# Reading a nanobody interface on an ArsR-type protein

The surface this binder covers is made mostly of loops, including a stretch that displays a histidine and a tryptophan, with parts of helices and strands alongside. It belongs to a bacterial HTH arsR-type domain-containing protein, and the binder is a nanobody (VHH) of 126 residues.

Target sequence: MQIKAMASEVRMSVLRHLADAKKHFGHQWSADPEEFGVCMTLIAEAMDISQPTVSRHLDILKQAGFITVRKHQKWSYCKRDEAVIQDYLAWLQQQLSATA

Starting nanobody: QVQLQESGGGLVAAGGSLRLSCAASGNSISNYLMGWYRQAPGKERELVASINSDGYTNYADSVKGRFTISRDNAKNTVYLAMASLKPEDTAVYYCAAVDESEPPPSYRDLSIWAYWGQGTQVTVSS

Structure prediction before any mutation:
């Protein structure tokens, strides 16, 4: 599940943008993009794709555990799960390491 | 139906302080996004600071650490406390407001704002 979730340039770009949410989404007035999360609408705009398309990508990332999604009022907000991402990176390094 | 009236502008020496006020009438601003913009001669109107109904604030990089936006919903008023003023802060300062239910969750351009004040001049002498 997690390998397939990472197998997309769009999903990788989403995770990279969310890693510096204040830089990329500082124009969000509705909630702190770093502490609360980034609205799905703004993610769709940053990726230059439709909202239904970004929703599908975000569901894949959520199912793999790489992001959490919360609803507040009329918008959905996405935030990285840093612990899950770090665990995945450690696992990937162990799988691909040339050393014993 | 919100009317906005700015006050507190004037002439101040560099390094000085001013406090701008934006008094709203016609409706309560408690559920409004409120903002301060400024426009120097020959320049585009730019966002200085904003505050949403939950108290989340945003600042332009050029004013971070020097300016503070706040709101007093009981007085239907928004403030901009300006410290460590520089000559480049010289501009007409405008208050803006919009009901939070209406715009998208981001600033795109000036069209998101439903109401504007008339502006107050701030001049910082060197």
């Amino acid at each position: 599940m997690q390998i397939k979730a990472m197998a997309s340039e769009v999903r990788m770009s989403v995770l990279r943008h969310l890693a510096d949410a204040k830089k990329h989404f500082g124009h969000q007035w509705s909630a702190d993009p770093e502490e609360f999360g980034v609205c799905m609408t703004l993610i769709a705009e940053a990726m230059d794709i439709s909202q239904p398309t970004v929703s599908r990508h975000l569901d894949i990332l959520k199912q793999a555990g790489f992001i959490t999604v919360r609803k507040h009022q009329k918008w959905s907000y996405c935030k990285r799960d840093e612990a899950v991402i770090q665990d995945y990176l450690a696992w990937l390094q162990q799988q691909l390491s040339a050393t014993a | 139906q919100v009317q906005l009236q700015e006050s507190g502008g004037g002439l101040v020496a560099a390094g000085g302080s001013l406090r701008l006020s934006c008094a709203a009438s016609g409706n309560s601003i408690s559920n409004y996004l409120m903002g301060w913009y400024r426009q120097a001669p020959g320049k585009e109107r730019e966002l200085v600071a904003s505050i949403n109904s939950d108290g989340y604030t945003n600042y332009a990089d050029s004013v971070k650490g020097r300016f503070t936006i706040s709101r007093d919903n009981a007085k239907n008023t928004v403030y901009l406390a300006m410290a460590s003023l520089k000559p480049e802060d010289t501009a007409v300062y405008y208050c803006a407001a919009v009901d939070e239910s209406e715009p998208p969750p981001s600033y795109r351009d000036l069209s998101i704002w439903a109401y504007w004040g008339q502006g107050t001049q701030v001049t910082v002498s060197s």

Residues are numbered sequentially along each chain, not by an antibody numbering scheme. All structures and binding effects here are computed predictions rather than laboratory measurements.

At the start, the binder's L33 in CDR1, Y56 in CDR2, and E100, P103 and Y107 in CDR3 all rest against the target's W29. Binder N52 hydrogen-bonds to the backbone of target W29 and S30, while binder P104 and P105 use their own backbones to hydrogen-bond with W29. Each variant is built on the working design, the best so far, and compared with it.

## Y107V

Put simply, Y107V is predicted to make this binder stick less tightly. The CDR3 tyrosine lies against the target's H27 and W29 and shares a backbone-to-backbone hydrogen bond with H27. Valine keeps only the W29 contact, probably because it is too short to span both rings.

Elsewhere, binder P105 loses touch with target L42. Binder N58 gains a hydrogen bond to the backbone of target Q28, and binder R108 settles against H27, but these do not make up the difference. Y107 stays.

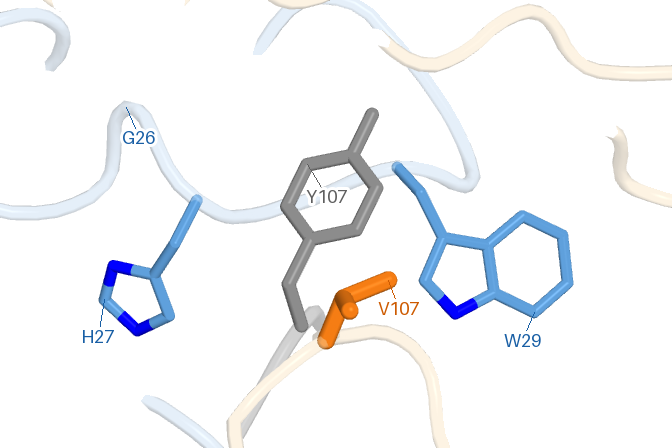
Y107V beside target G26, H27 and W29, with the old side chain in gray, the new one in orange and target residues in blue. Only one of the repeated predictions is pictured each time, with dashes for its possible hydrogen bonds; the text counts only contacts that most of the models share.

## Y56F

The way I read the prediction, Y56F is a non-event for binding. In CDR2, the tyrosine covers the target's W29, A31 and D32. Phenylalanine covers the same residues and also reaches P33, with small shifts elsewhere in the interface. This suggests that the ring does the work and the hydroxyl is dispensable. With no clear gain, the working design keeps Y56.

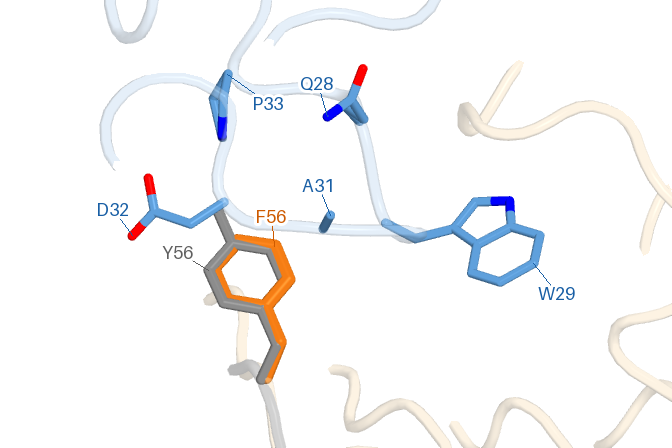
Y56F with target Q28, W29, A31, D32 and P33.

## N58P

It seems from the modelling that the N58P variant binds more strongly than the working design. The CDR2 asparagine only grazes the target's G26, Q28 and W29, and proline makes no lasting contact at all, so the contacts do not explain the gain. Proline restricts the backbone and might steady this end of CDR2. N58P is carried forward.

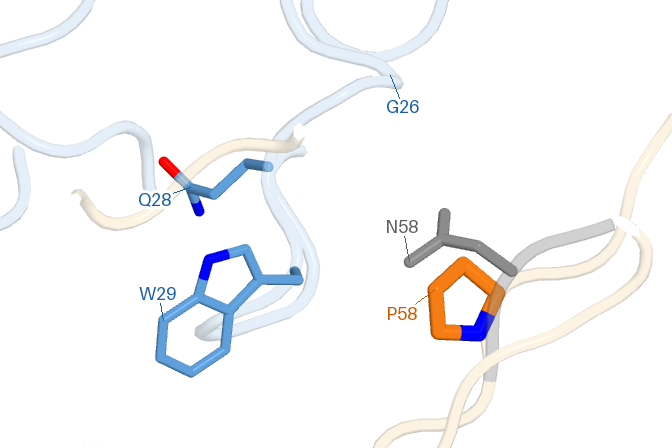
N58P near target G26, Q28 and W29.

## D54R

Here's the takeaway for D54R: predicted binding deteriorates. The CDR2 aspartate hydrogen-bonds to H72, on a strand of the target. Arginine also makes that bond and adds packing against H72, while binder P105 gains a backbone hydrogen bond to target W29.

More contact, then, need not mean a better design. One possible reading is that a short, negative side chain suits this histidine better than a long, positive one. D54 is retained.

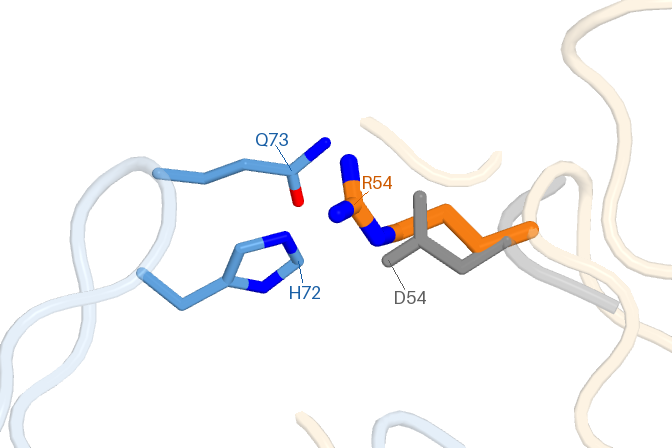
D54R next to target H72 and Q73.

## P104F

Predicted binding after P104F is much weaker. This proline sits within a run of three in CDR3, and its backbone hydrogen-bonds to the target's W29. With phenylalanine, the model cannot settle on a reliable placement of the binder, so there are no new contacts to interpret. Proline may be holding the loop in the shape that fits around W29. It stays in place.

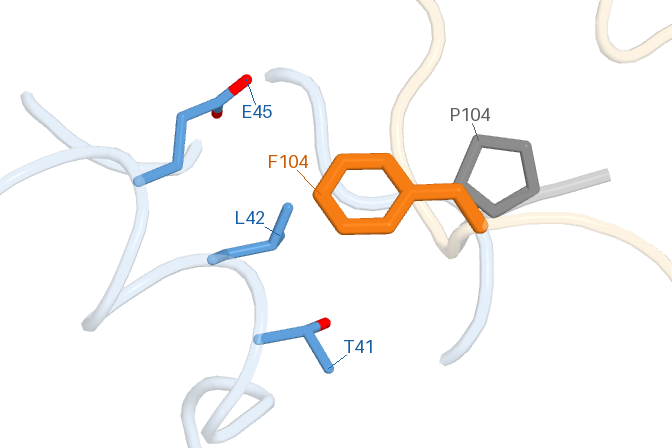
P104F with target T41, L42 and E45.

## P104Q

The P104Q variant loses a great deal of predicted affinity. Glutamine preserves the backbone hydrogen bond to the target's W29, and binder R108 even gains a hydrogen bond and packing with target H27. These contacts do not account for the drop. Since an aromatic and a polar replacement both fare badly, the likeliest inference is that CDR3 depends on the stiffness of P104, which is again kept.

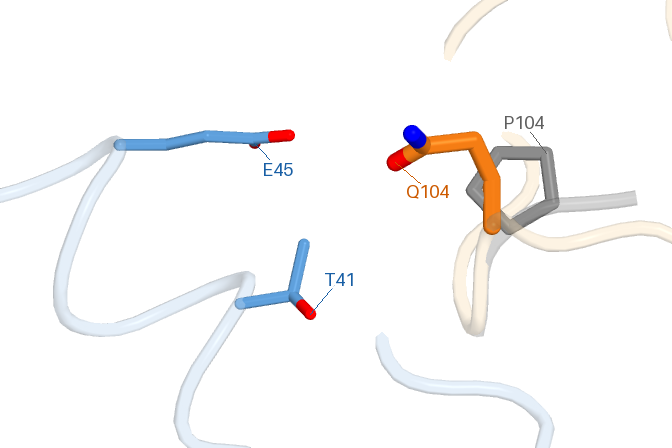
P104Q with target T41 and E45.

## Y56L

Put simply, Y56L is expected to make the binder stick far less tightly. The tyrosine's contacts with target W29, A31 and D32 give way to a complex with no dependable predicted arrangement. Recall that phenylalanine is tolerated here. Hydrophobicity alone therefore seems insufficient, and this part of the target loop appears to need a broad, flat ring. Y56 remains.

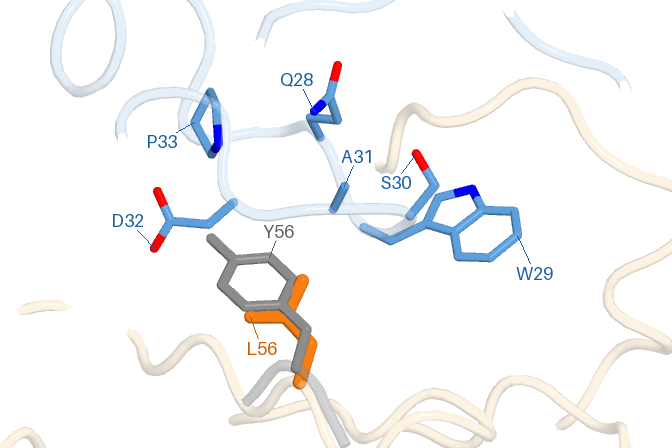
Y56L alongside the target loop from Q28 to P33.

## S106D

As I see the modelling, S106D is a large loss for binding. The CDR3 serine nestles against the target's H27 and L42. Aspartate keeps both contacts but brings a negative charge close to the target's E45, and repulsion is a plausible cause.

The interface also shifts. Despite some new packing along the target loop, binder N52 loses its hydrogen bond to the W29 backbone, and binder P103 comes away from W29. The working design keeps S106.

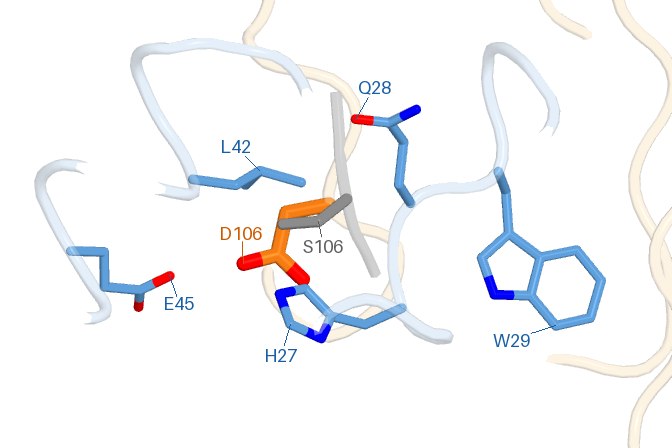
S106D among target H27, Q28, W29, L42 and E45.

## S50I

It seems that the S50I variant binds more strongly than the working design, according to the prediction. Both serine and isoleucine at this CDR2 position only brush the target's W29. The contact changes appear in CDR3: binder S106 trades its packing on target H27 and L42 for a hydrogen bond to H27, and binder Y107 now lies against target G26 and hydrogen-bonds to its backbone.

The larger, hydrophobic isoleucine may act indirectly, supporting the binder's loops from beneath. S50I joins N58P in the working design.

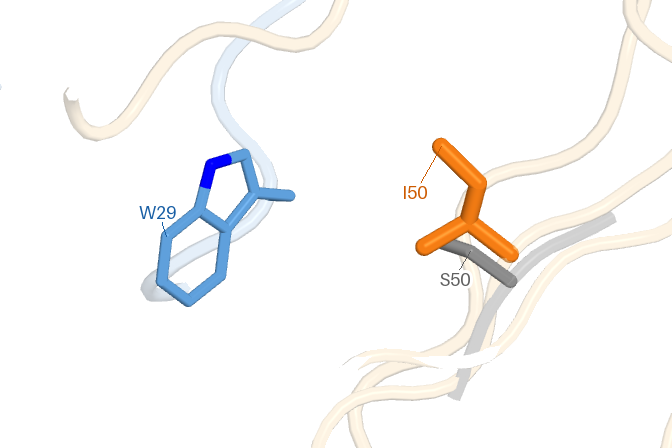
S50I near target W29.

## R108K and S111R

The takeaway for the CDR3 pair R108K and S111R is that computed binding improves. Arginine at 108 lies against the target's H27, hydrogen-bonds to it and forms a salt bridge with target E45. Lysine keeps only the packing. At 111, neither serine nor arginine makes sustained contact with the target.

The contacts offer no explanation for the gain, and neither edit can be credited alone. We do learn that a design can improve while giving up the E45 salt bridge. Both edits are carried forward.

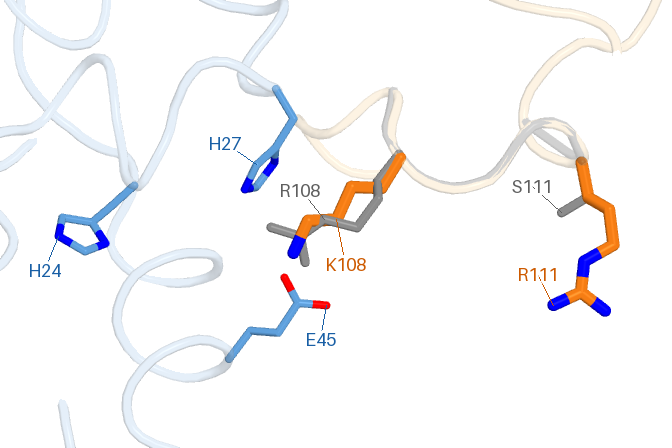
R108K and S111R, with target H24, H27 and E45.

## Y107N and K108T

Modelled binding after Y107N and K108T is much weaker. Asparagine at 107 keeps the backbone hydrogen bond and packing with the target's H27, but gives up the tyrosine's contacts with G26 and W29. Threonine at 108 scarcely reaches H27, where lysine rested against it. Binder S106 also loses its hydrogen bond to H27, although binder I50 and P58 now touch W29.

Losing the ring at 107 would fit the Y107V result, but either edit could contribute. Neither is adopted.

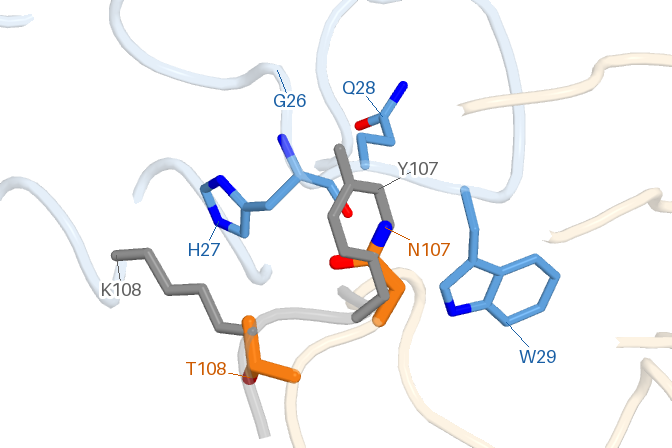
Y107N and K108T beside target G26, H27, Q28 and W29.

## E100L

The E100L variant suffers a large loss of predicted affinity. Glutamate at this CDR3 position rests against the target's W29. So does leucine, and binder I50 and N52 gain contact with W29 too.

Leucine looks like a natural partner for tryptophan, and the contacts leave the result unexplained. The glutamate's charge or polarity may help organize CDR3. E100 stays.

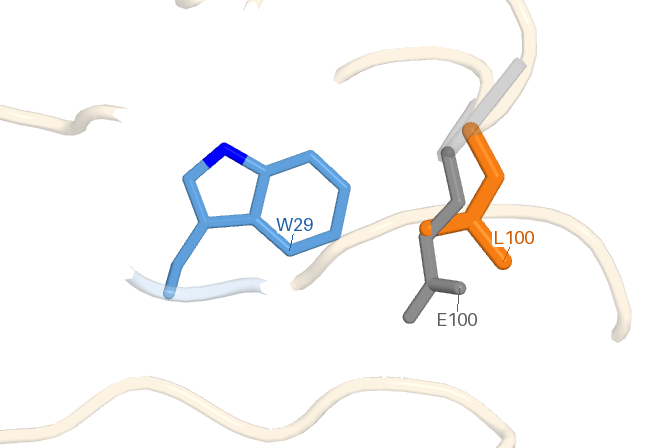
E100L next to target W29.

## Y107H and K108R

Put simply, Y107H with K108R is predicted to leave the binder sticking about as tightly as before. Histidine at 107 still spans the target's H27 and W29 and keeps the backbone hydrogen bond to H27, though the G26 contacts disappear. Arginine at 108 adds a hydrogen bond to H27, while binder S106 loses its own.

The result is consistent with another aromatic ring standing in for tyrosine, although arginine could be offsetting a cost. The working design keeps Y107 and K108.

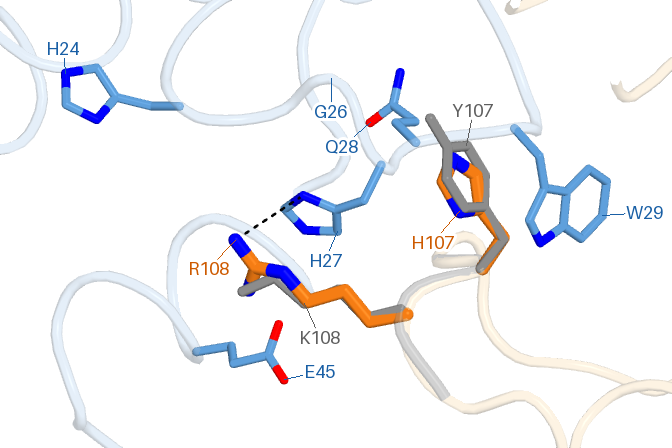
Y107H and K108R with target H24, G26, H27, Q28, W29 and E45.

## Y107P

The way I see it, Y107P is a major loss for predicted binding. Proline still touches the target's H27 but loses the tyrosine's contacts with G26 and W29. Having no backbone NH to donate, it also fails to keep the backbone hydrogen bond with H27. Binder S106 loses its bond to H27 as well, and new W29 contacts from binder I50, P58 and P105 do not compensate.

As with valine and asparagine, the side chain no longer bridges H27 and W29, which probably matters. Y107 is retained.

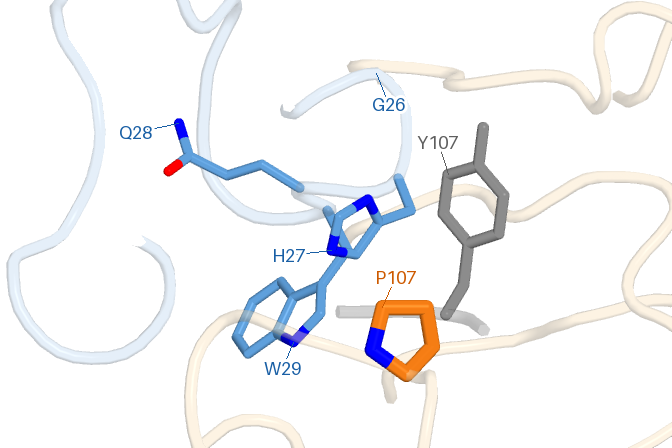
Y107P beside target G26, H27, Q28 and W29.

## D54L

It seems that the D54L variant binds less strongly than the working design in the model. Leucine cannot replace the aspartate's hydrogen bond to the target's H72 and hardly meets that residue. Arginine keeps the bond and also falls short, so the shared explanation may be the loss of a compact, negatively charged partner for H72. D54 stays.

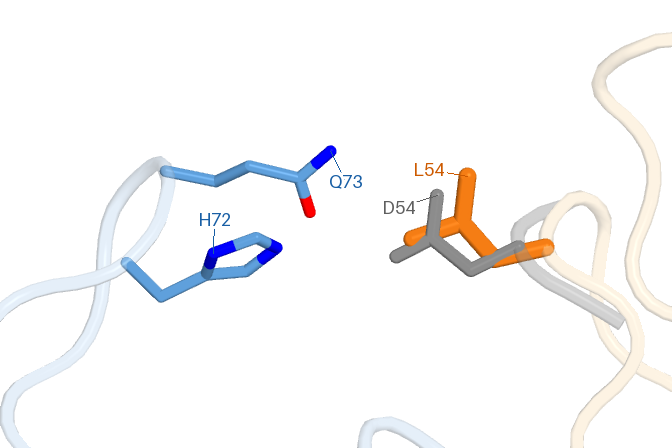
D54L next to target H72 and Q73.

## L33F

Here's the takeaway for L33F: predicted binding deteriorates sharply. The CDR1 leucine sits against the target's W29, and with phenylalanine no trustworthy bound arrangement emerges. Many binder residues crowd around this tryptophan, so a larger, rigid ring may simply not fit. L33 is kept.

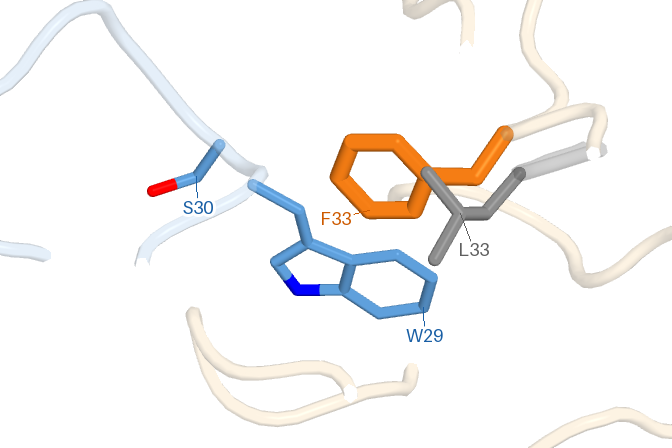
L33F beside target W29 and S30.

## The resulting design

The best design carries S50I, N58P, R108K and S111R. It is predicted to bind far better than the starting nanobody, and its modelled interface is confident. Of the changed residues, only K108 makes steady contact with the target, so much of the benefit may be indirect.

Final nanobody: QVQLQESGGGLVAAGGSLRLSCAASGNSISNYLMGWYRQAPGKERELVAIINSDGYTPYADSVKGRFTISRDNAKNTVYLAMASLKPEDTAVYYCAAVDESEPPPSYKDLRIWAYWGQGTQVTVSS

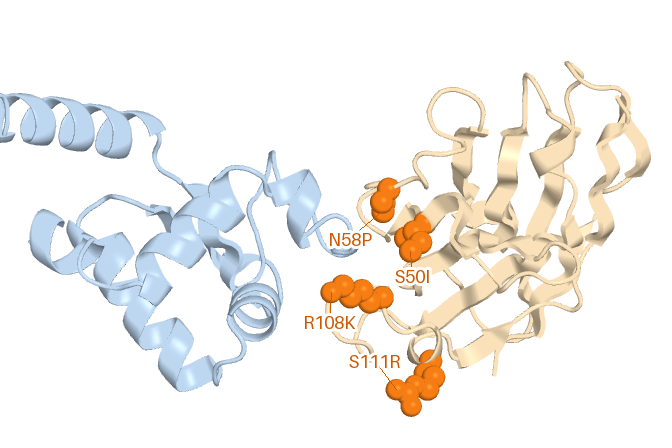
The whole final complex, with the target in pale blue, the binder in pale orange and the side chains that differ from the start as orange spheres.

## What this target wants from a binder

The predictions favor a close fit around the target's W29 and neighboring H27. On the binder, that means leucine at 33, an aromatic ring at 56, glutamate at 100 and proline at 104. Position 107 does best with a ring that spans H27 and W29 and a backbone free to hydrogen-bond with H27. Binder N52, P103 and P105 complete the grip on W29, though they are not varied here.

Around this core, the predictions favor aspartate at 54 facing target H72, and serine over aspartate at 106 near target E45. They also favor isoleucine at 50, proline at 58, and K108 together with R111.

The changes to avoid, by the same predictions, are extra bulk at 33, leucine in place of E100, and removal of the ring at 56, 104 or 107. Added contacts alone are a poor guide, since several variants gain them while their predicted binding weakens.